The target is a DRBM domain-containing protein from sordariomyceta: MPSRAHSSSGSSASSTSSWQDRLEEICRGAQLMPPVFQIVSDRRGGRTAWSSRVTVYGQTLAARYWYDGKNLNNAREDAAECAIKWLGTVNDQPRYRSWGTWY

The starting antibody Fv, with its heavy (H:) and light (L:) chains each numbered sequentially: VH: QVQLVQSGAEVKKPGASVKVSCKASGYNFDYYFMHWVRQAPGQGLEWMGRILPVVGQTKYAPRLQDRVTMTRDTSTSTVYMELSSLRSEDTAVYYCARSSILPYLPVNVWGQGTTVTVSS VL: DVVMTQSPLSLPVTLGQPASISCKSSQSLVNSQGYTLLNWFQQRPGQSPRRLIYKASTRDSGVPDRFSGSGSGTDFTLKISRVEAEDVGVYYCMQNLQTQWTFGQGTRLEIK

In silico complex, binder last:
Amino acid sequence: MPSRAHSSSGSSASSTSSWQDRLEEICRGAQLMPPVFQIVSDRRGGRTAWSSRVTVYGQTLAARYWYDGKNLNNAREDAAECAIKWLGTVNDQPRYRSWGTWY
Amino acid sequence: QVQLVQSGAEVKKPGASVKVSCKASGYNFDYYFMHWVRQAPGQGLEWMGRILPVVGQTKYAPRLQDRVTMTRDTSTSTVYMELSSLRSEDTAVYYCARSSILPYLPVNVWGQGTTVTVSS
Amino acid sequence: DVVMTQSPLSLPVTLGQPASISCKSSQSLVNSQGYTLLNWFQQRPGQSPRRLIYKASTRDSGVPDRFSGSGSGTDFTLKISRVEAEDVGVYYCMQNLQTQWTFGQGTRLEIK
Repeated sequence: MPSRAHSSSGSSASSTSSWQDRLEEICRGAQLMPPVFQIVSDRRGGRTAWSSRVTVYGQTLAARYWYDGKNLNNAREDAAECAIKWLGTVNDQPRYRSWGTWY
Repeated sequence: QVQLVQSGAEVKKPGASVKVSCKASGYNFDYYFMHWVRQAPGQGLEWMGRILPVVGQTKYAPRLQDRVTMTRDTSTSTVYMELSSLRSEDTAVYYCARSSILPYLPVNVWGQGTTVTVSS
Repeated sequence: DVVMTQSPLSLPVTLGQPASISCKSSQSLVNSQGYTLLNWFQQRPGQSPRRLIYKASTRDSGVPDRFSGSGSGTDFTLKISRVEAEDVGVYYCMQNLQTQWTFGQGTRLEIK
């Protein structure tokens, strides 16, 4: 089993940094408010599925997938990755700017 | 100390490709755009494109998009720009430059430039 | 494409005297948050470009206060209050309102 004593390597290395940590650092470096995460749920066939949204730069982004309740952190990771990708294109989309304003 | 160090000068024949590297240090490589800008001898500056290293997303200048490819290696904090089907008019100094994700924040670090000469 | 037009293209100046460079854009450079996304760069002979001004009027870190930027919308000016020998070079305006950056043609500043 891999040792869990890698906390420093898991949190400090780019290949092991969480998407949530990356999004927070991007927001800090860009002088934006910290990201705000929301957990959402949906019940289907007697099971509850979970996902996440994140608000960054005035926009709320949804995670791509739904997760088991044991995997809520994966939902937040999914949402964070989506937000990072969106931030990289926010000035590329003249129909929808950071305010939701059309051009 | 924030620093961008580019690969050395290249001499190429028309029709070949060139791949220029830009190694970043002194900051968190993943979280800033890396742009490429070129300057033909005695001419002004032309933006070629950019990449966001954390996700590998690219955007290219429309007149170059069929010939330019930008990639990165996050383990070495290095961005690459490859220009194919070279012509004599591609002779230029090629610069990498860092910017924030947000355009109203500082863009304040440029590489030293890489001279690419395309001659018969 | 946003077209950036500079004048003059050549600017001989006496040491210690002021210099002024004009830049006009083909469209407004104001974004939805009210920032004006106009930049000024200096390129000394044989060197990489160096940014002097961003957001039309904000000096970058380490830039002497003799450099100032002004203007709004589509008309912009870079001023050097007292030209020094080290100011020789080419000055470019640049817009980053769009993803594709576009630069003015450059103004070559020379000492008379």

Every structure and outcome here is a computational prediction, not a lab measurement.

## Mutant 1: H:31, H:105 and L:99

The first mutant combined Y to R at position H:31, L to N at position H:105 and T to D at position L:99. Its predicted affinity fell far below that of the starting design, which stayed the running best.

Originally, H:Y31 lay against target R22, E25 and I26, H:L105 touched target A30, and L:T99 hydrogen-bonded to target D92. The mutant could not be placed reliably. An aspartate beside D92 may have been repelled, but no single mutation could be blamed.

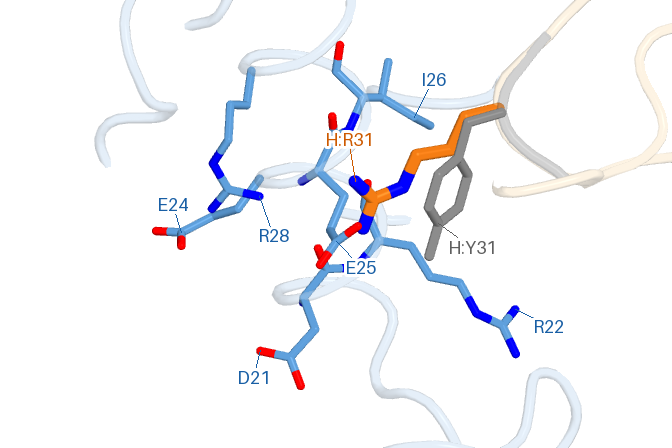
Y (gray) to R (orange) at position H:31, overlaid on the earlier pose near target R22, E25 and I26 (blue). In every panel, a dashed line is a polar contact in that particular model; a bond that most other predictions lack is treated as absent in the text.

## Mutant 2: H:57 and H:103

Relative to the running best, Q to Y at position H:57 with P to Q at position H:103 was predicted to bind far worse.

H:Q57 had hydrogen-bonded to the backbone of target K85, while H:P103 rested on target N91. The new arrangement was uncertain. Tyrosine may not have reproduced the glutamine's bond, and losing proline may have loosened CDR-H3.

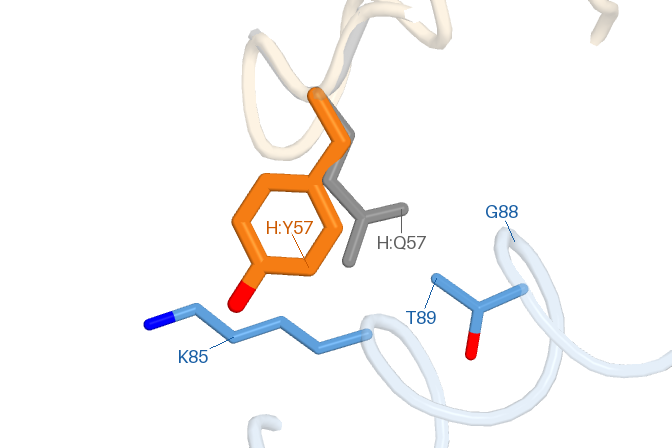
Q to Y at position H:57, overlaid on the earlier pose near target K85, G88 and T89.

## Mutant 3: H:57, L:32 and L:99

Scoring Q to D at position H:57, S to V at position L:32 and T to H at position L:99 suggested much poorer binding.

L:S32 had no consistent partner, but the other mutations replaced residues hydrogen-bonded to target K85 and D92. Losing those bonds was a plausible cost, though no dependable structure emerged to show it.

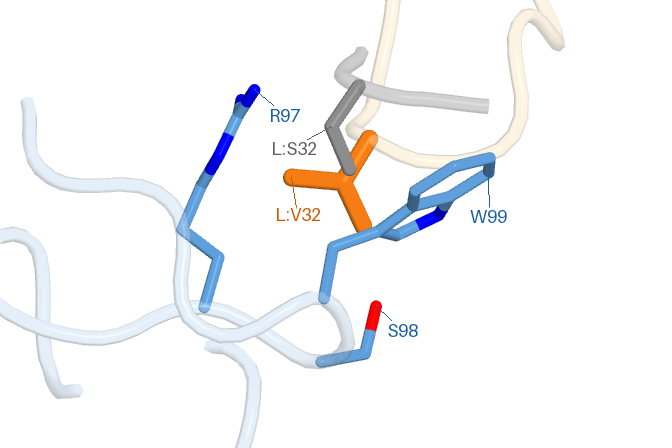
S to V at position L:32, overlaid on the earlier pose near target R97, S98 and W99.

## Mutant 4: H:102 and L:30

With L to D at position H:102 and V to A at position L:30, predicted affinity diminished versus the running best.

H:L102 had nestled against target A30, L32 and Y57, whereas L:V30 made no lasting contact. The mutant's placement was unresolved, but a charged aspartate would likely be a poor match for that greasy patch, since burying a charge means stripping away its water.

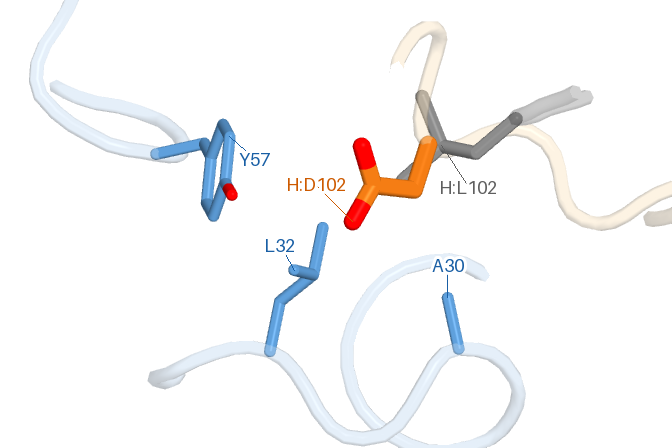
L to D at position H:102, with target A30, L32 and Y57.

## Mutant 5: H:55, H:100 and L:32

This mutant carried V to Y at position H:55, S to M at position H:100 and S to W at position L:32. Relative to the running best, its modelled binding was far worse.

H:V55 had fitted against target W19 and K85, and H:S100 grazed target A30. Every replacement was larger, so crowding was possible, although the modelled complex was too uncertain to locate a clash.

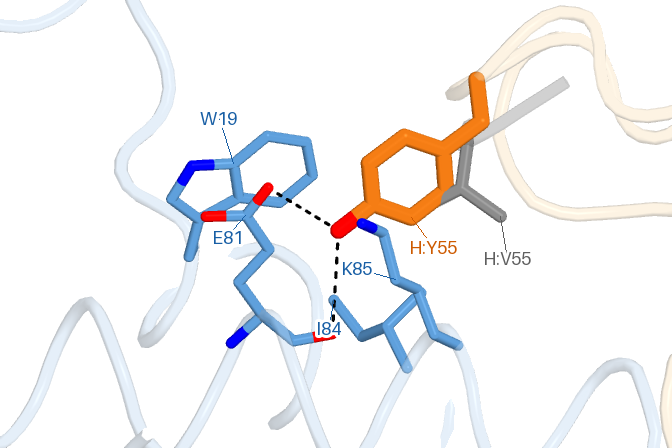
V to Y at position H:55, with target W19, E81, I84 and K85.

## Mutant 6: H:28, H:103 and H:104

Scoring N to Y at position H:28, P to S at position H:103 and Y to M at position H:104 suggested poorer binding.

H:N28 had only brushed target E25, and H:Y104 likewise target L32 and Y57. H:P103 sat more firmly on target N91. No clear binding mode emerged, but as in mutant 2, the loop may have missed its rigid proline.

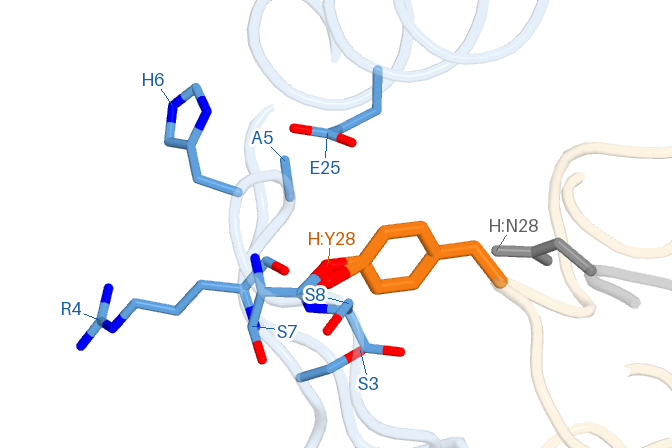
N to Y at position H:28, with target S3 through S8 and E25.

## Mutant 7: H:50

For R to Y at position H:50 alone, predicted affinity dropped below the running best.

The arginine had made a hydrogen bond to the backbone of target G88 and a salt bridge to target D92. Tyrosine merely skimmed G88, and H:Q57 lost its bond to the target K85 backbone. H:K59 picked up a salt bridge to D92, which suggested that the missing backbone bonds were the greater cost.

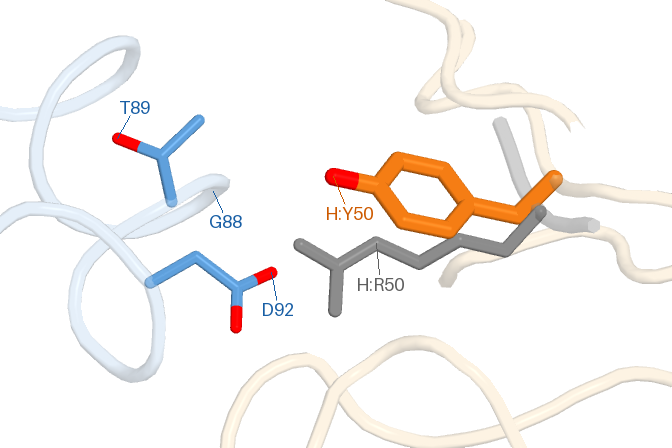
R to Y at position H:50, with target G88, T89 and D92.

## Mutant 8: L:33

Compared with the running best, Q to W at position L:33 was predicted to bind worse.

The glutamine had both touched and hydrogen-bonded to target Y57. Tryptophan leaned on target Y57 and V90 without that bond, and the link from H:Q57 to the target K85 backbone also disappeared. Added nonpolar contact apparently did not repay the polar losses.

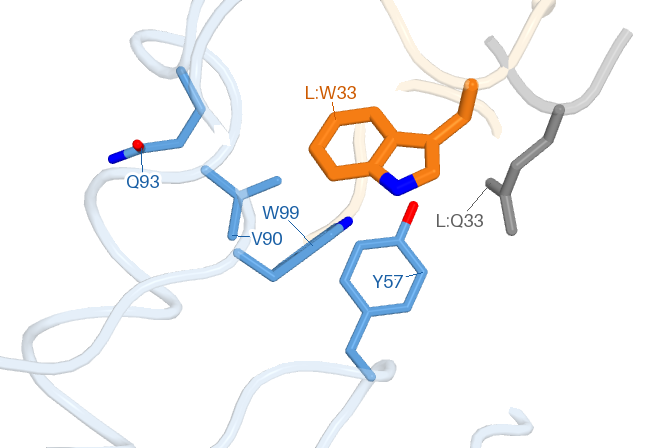
Q to W at position L:33, with target Y57, V90, Q93 and W99.

## Mutant 9: L:32 and L:33

Scoring S to N at position L:32 with Q to D at position L:33 suggested better binding. Both mutations were carried into the new running best.

In CDR-L1, L:D33 kept the hydrogen bond to target Y57 while giving up the glutamine's packing. L:N32 lightly touched target R95, where serine had lacked a regular partner. A carboxylate is a good acceptor for a tyrosine hydroxyl, and its charge may also have suited the nearby target arginines.

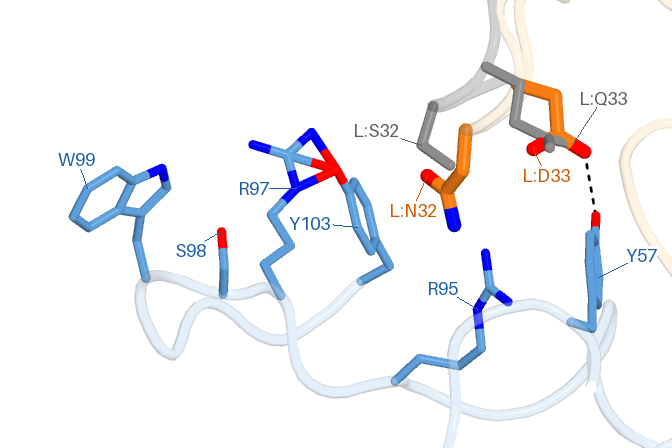
S to N at position L:32 and Q to D at position L:33, with target Y57, R95 and R97.

## Mutant 10: H:57 and H:99

After Q to E at position H:57 and S to T at position H:99, computed affinity was lower than for the running best.

Glutamate hardly reached target K85 and lost the backbone bond, plausibly because it cannot donate a hydrogen bond to a carbonyl as glutamine can. Neither residue at H:99 engaged the target consistently. A new hydrogen bond from H:Y104 to target Y57 was not enough to compensate.

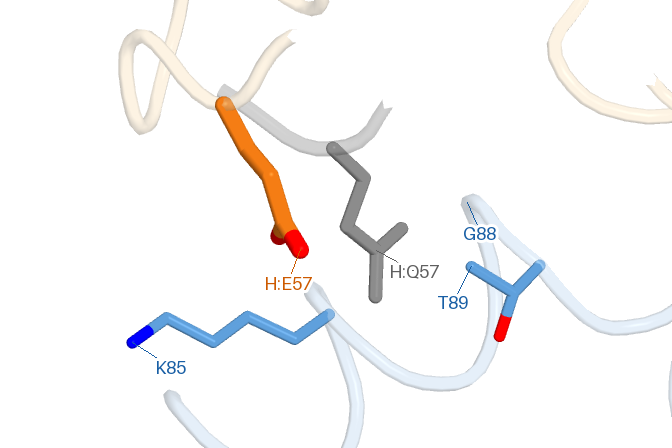
Q to E at position H:57, with target K85, G88 and T89.

## Mutant 11: L:32

Relative to the running best, reverting N to S at position L:32 left predicted binding about the same, so L:N32 stayed.

Serine hydrogen-bonded to target R95 and met target R97, replacing asparagine's glancing contact without a clear benefit. Because this mutant retained only L:D33 from mutant 9, it pointed to the aspartate as the source of that gain.

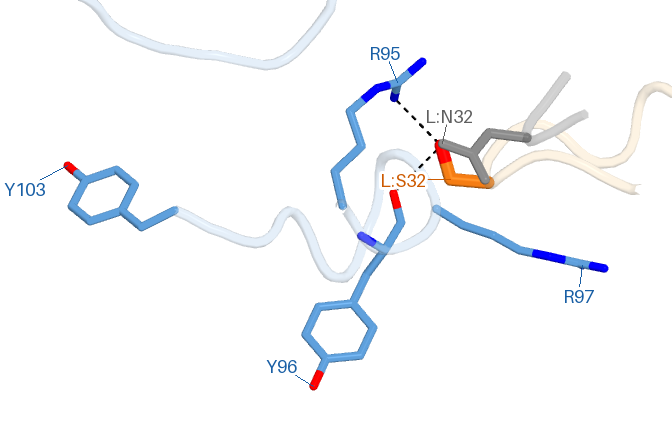
N to S at position L:32, with target R95, Y96 and R97.

## Mutant 12: H:29

Scoring F to S at position H:29 suggested better binding, and this mutant became the running best.

Neither side chain made sustained contact with the target, so the contacts did not explain the result. An indirect change in the shape of CDR-H1 was one possibility.

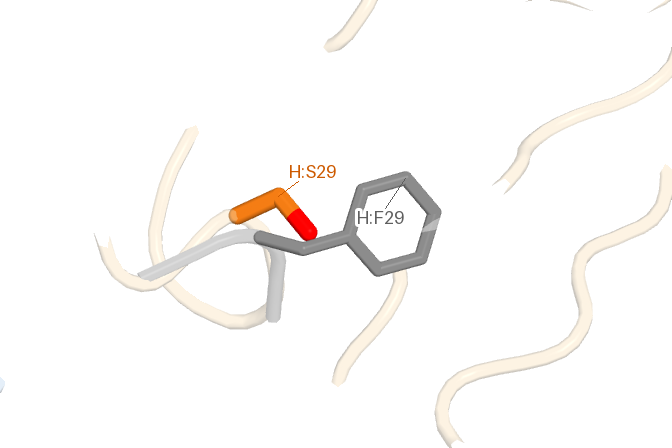
F to S at position H:29, with no target residue close enough to draw.

## Mutant 13: L:34

With G to R at position L:34, predicted affinity was roughly retained, and the running best kept its glycine.

Neither residue found a stable partner on the target. Elsewhere, H:Q57 stopped packing against target K85, at no evident cost.

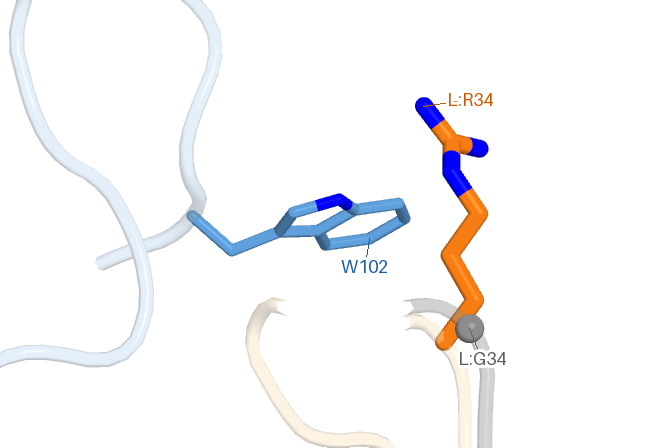
G to R at position L:34, with target W102.

## Mutant 14: H:31

Against the running best, Y to V at position H:31 was predicted to bind about equally well, and it was not carried forward.

Valine covered target R22, E25 and I26, as tyrosine had. Meanwhile, H:D30 gained a salt bridge to R22, and H:V54 settled against target W19 and R22. The aromatic ring seemed dispensable, perhaps because these neighbors made up the difference.

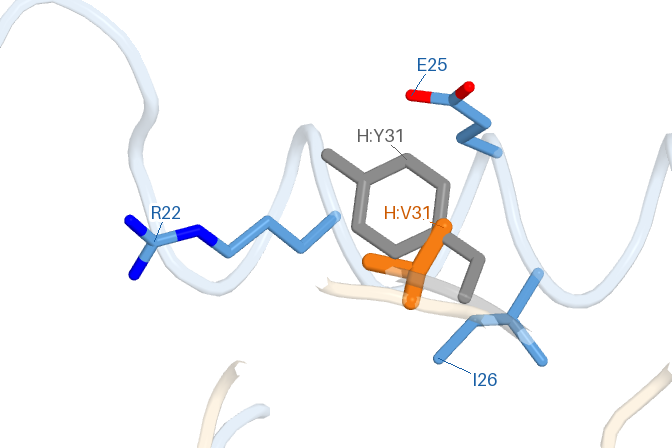
Y to V at position H:31, with target R22, E25 and I26.

## Mutant 15: H:102, L:37 and L:98

Scoring L to Y at position H:102, L to Y at position L:37 and Q to R at position L:98 suggested much poorer binding.

Of the original residues, only H:L102 had consistently touched the target, at A30, L32 and Y57. Tyrosine may have been too bulky there, but without a trustworthy structure, effects from the light chain could not be excluded.

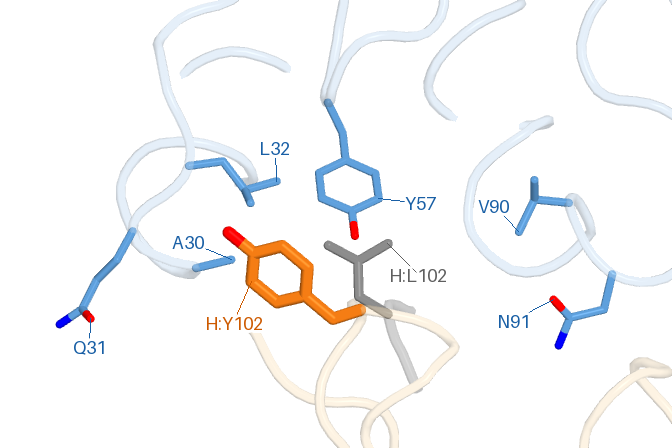
L to Y at position H:102, with target A30, L32 and Y57.

## Mutant 16: H:52, H:101 and L:98

This mutant combined L to W at position H:52, I to F at position H:101 and Q to R at position L:98. Predicted affinity improved over the running best, and all three were kept.

H:L52 had only grazed target I84 and G88, whereas tryptophan pressed against I26, I84, L87 and G88. H:F101 preserved isoleucine's contacts with target A30 and L87 and its backbone hydrogen bond to N91, and also reached I26 and L32. The larger rings appeared to fill out a hydrophobic surface on the target's helices.

Unlike the unengaged glutamine, L:R98 hydrogen-bonded to the backbone of target N91. L:T99 added a backbone bond to target D92, while H:R50 lost its salt bridge to D92 and H:Q57 its packing against target K85. No mutation could be credited alone.

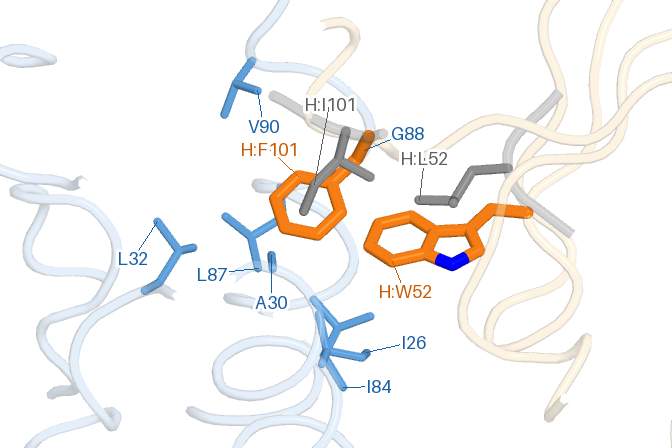
I to F at position H:101 and L to W at position H:52, with target I26, A30, L32, I84, L87 and G88.

## What this target wants

Mutant 16 was the overall best, predicted to bind far better than the start. It had acquired H:S29, H:W52, H:F101, L:N32, L:D33 and L:R98.

Its sequence: VH: QVQLVQSGAEVKKPGASVKVSCKASGYNSDYYFMHWVRQAPGQGLEWMGRIWPVVGQTKYAPRLQDRVTMTRDTSTSTVYMELSSLRSEDTAVYYCARSSFLPYLPVNVWGQGTTVTVSS VL: DVVMTQSPLSLPVTLGQPASISCKSSQSLVNNDGYTLLNWFQQRPGQSPRRLIYKASTRDSGVPDRFSGSGSGTDFTLKISRVEAEDVGVYYCMQNLRTQWTFGQGTRLEIK

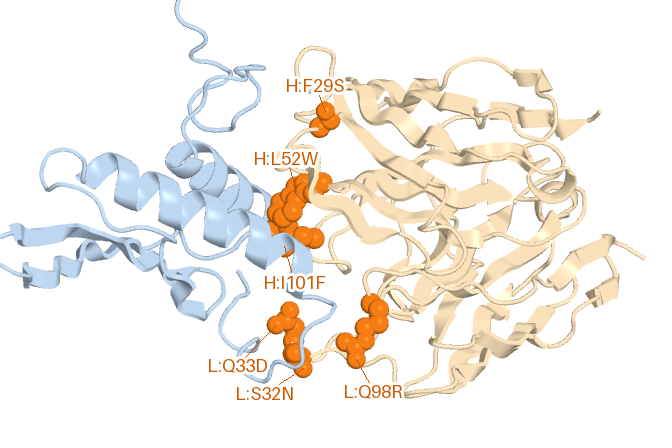
The final complex, with the target pale blue, the binder pale orange and side chains that differ from the start as orange spheres.

The predictions favored a hydrophobic center. Aromatics at H:52 and H:101, tested only together and with L:R98, covered target I26, A30, L32, I84 and L87. Beside them, leucine at H:102 met target L32 and Y57, and valine at H:55 met target W19. Either tyrosine or valine served at H:31.

Around that center, they favored specific polar partners: arginine at H:50 and glutamine at H:57 for the target backbone at G88 and K85, and aspartate at L:33 for target Y57. In the best design, L:R98, L:T99 and H:K59 held the target loop at N91 and D92. Serine was preferred at H:29 for reasons that remained unclear.

The clearest things to avoid were tyrosine at H:50 and tryptophan at L:33, each of which cost hydrogen bonds and predicted affinity. Every mutant that replaced H:V55, H:Q57, H:L102, H:P103 or L:T99 was also predicted to bind worse, though each carried other mutations too, so keeping those residues was the cautious choice.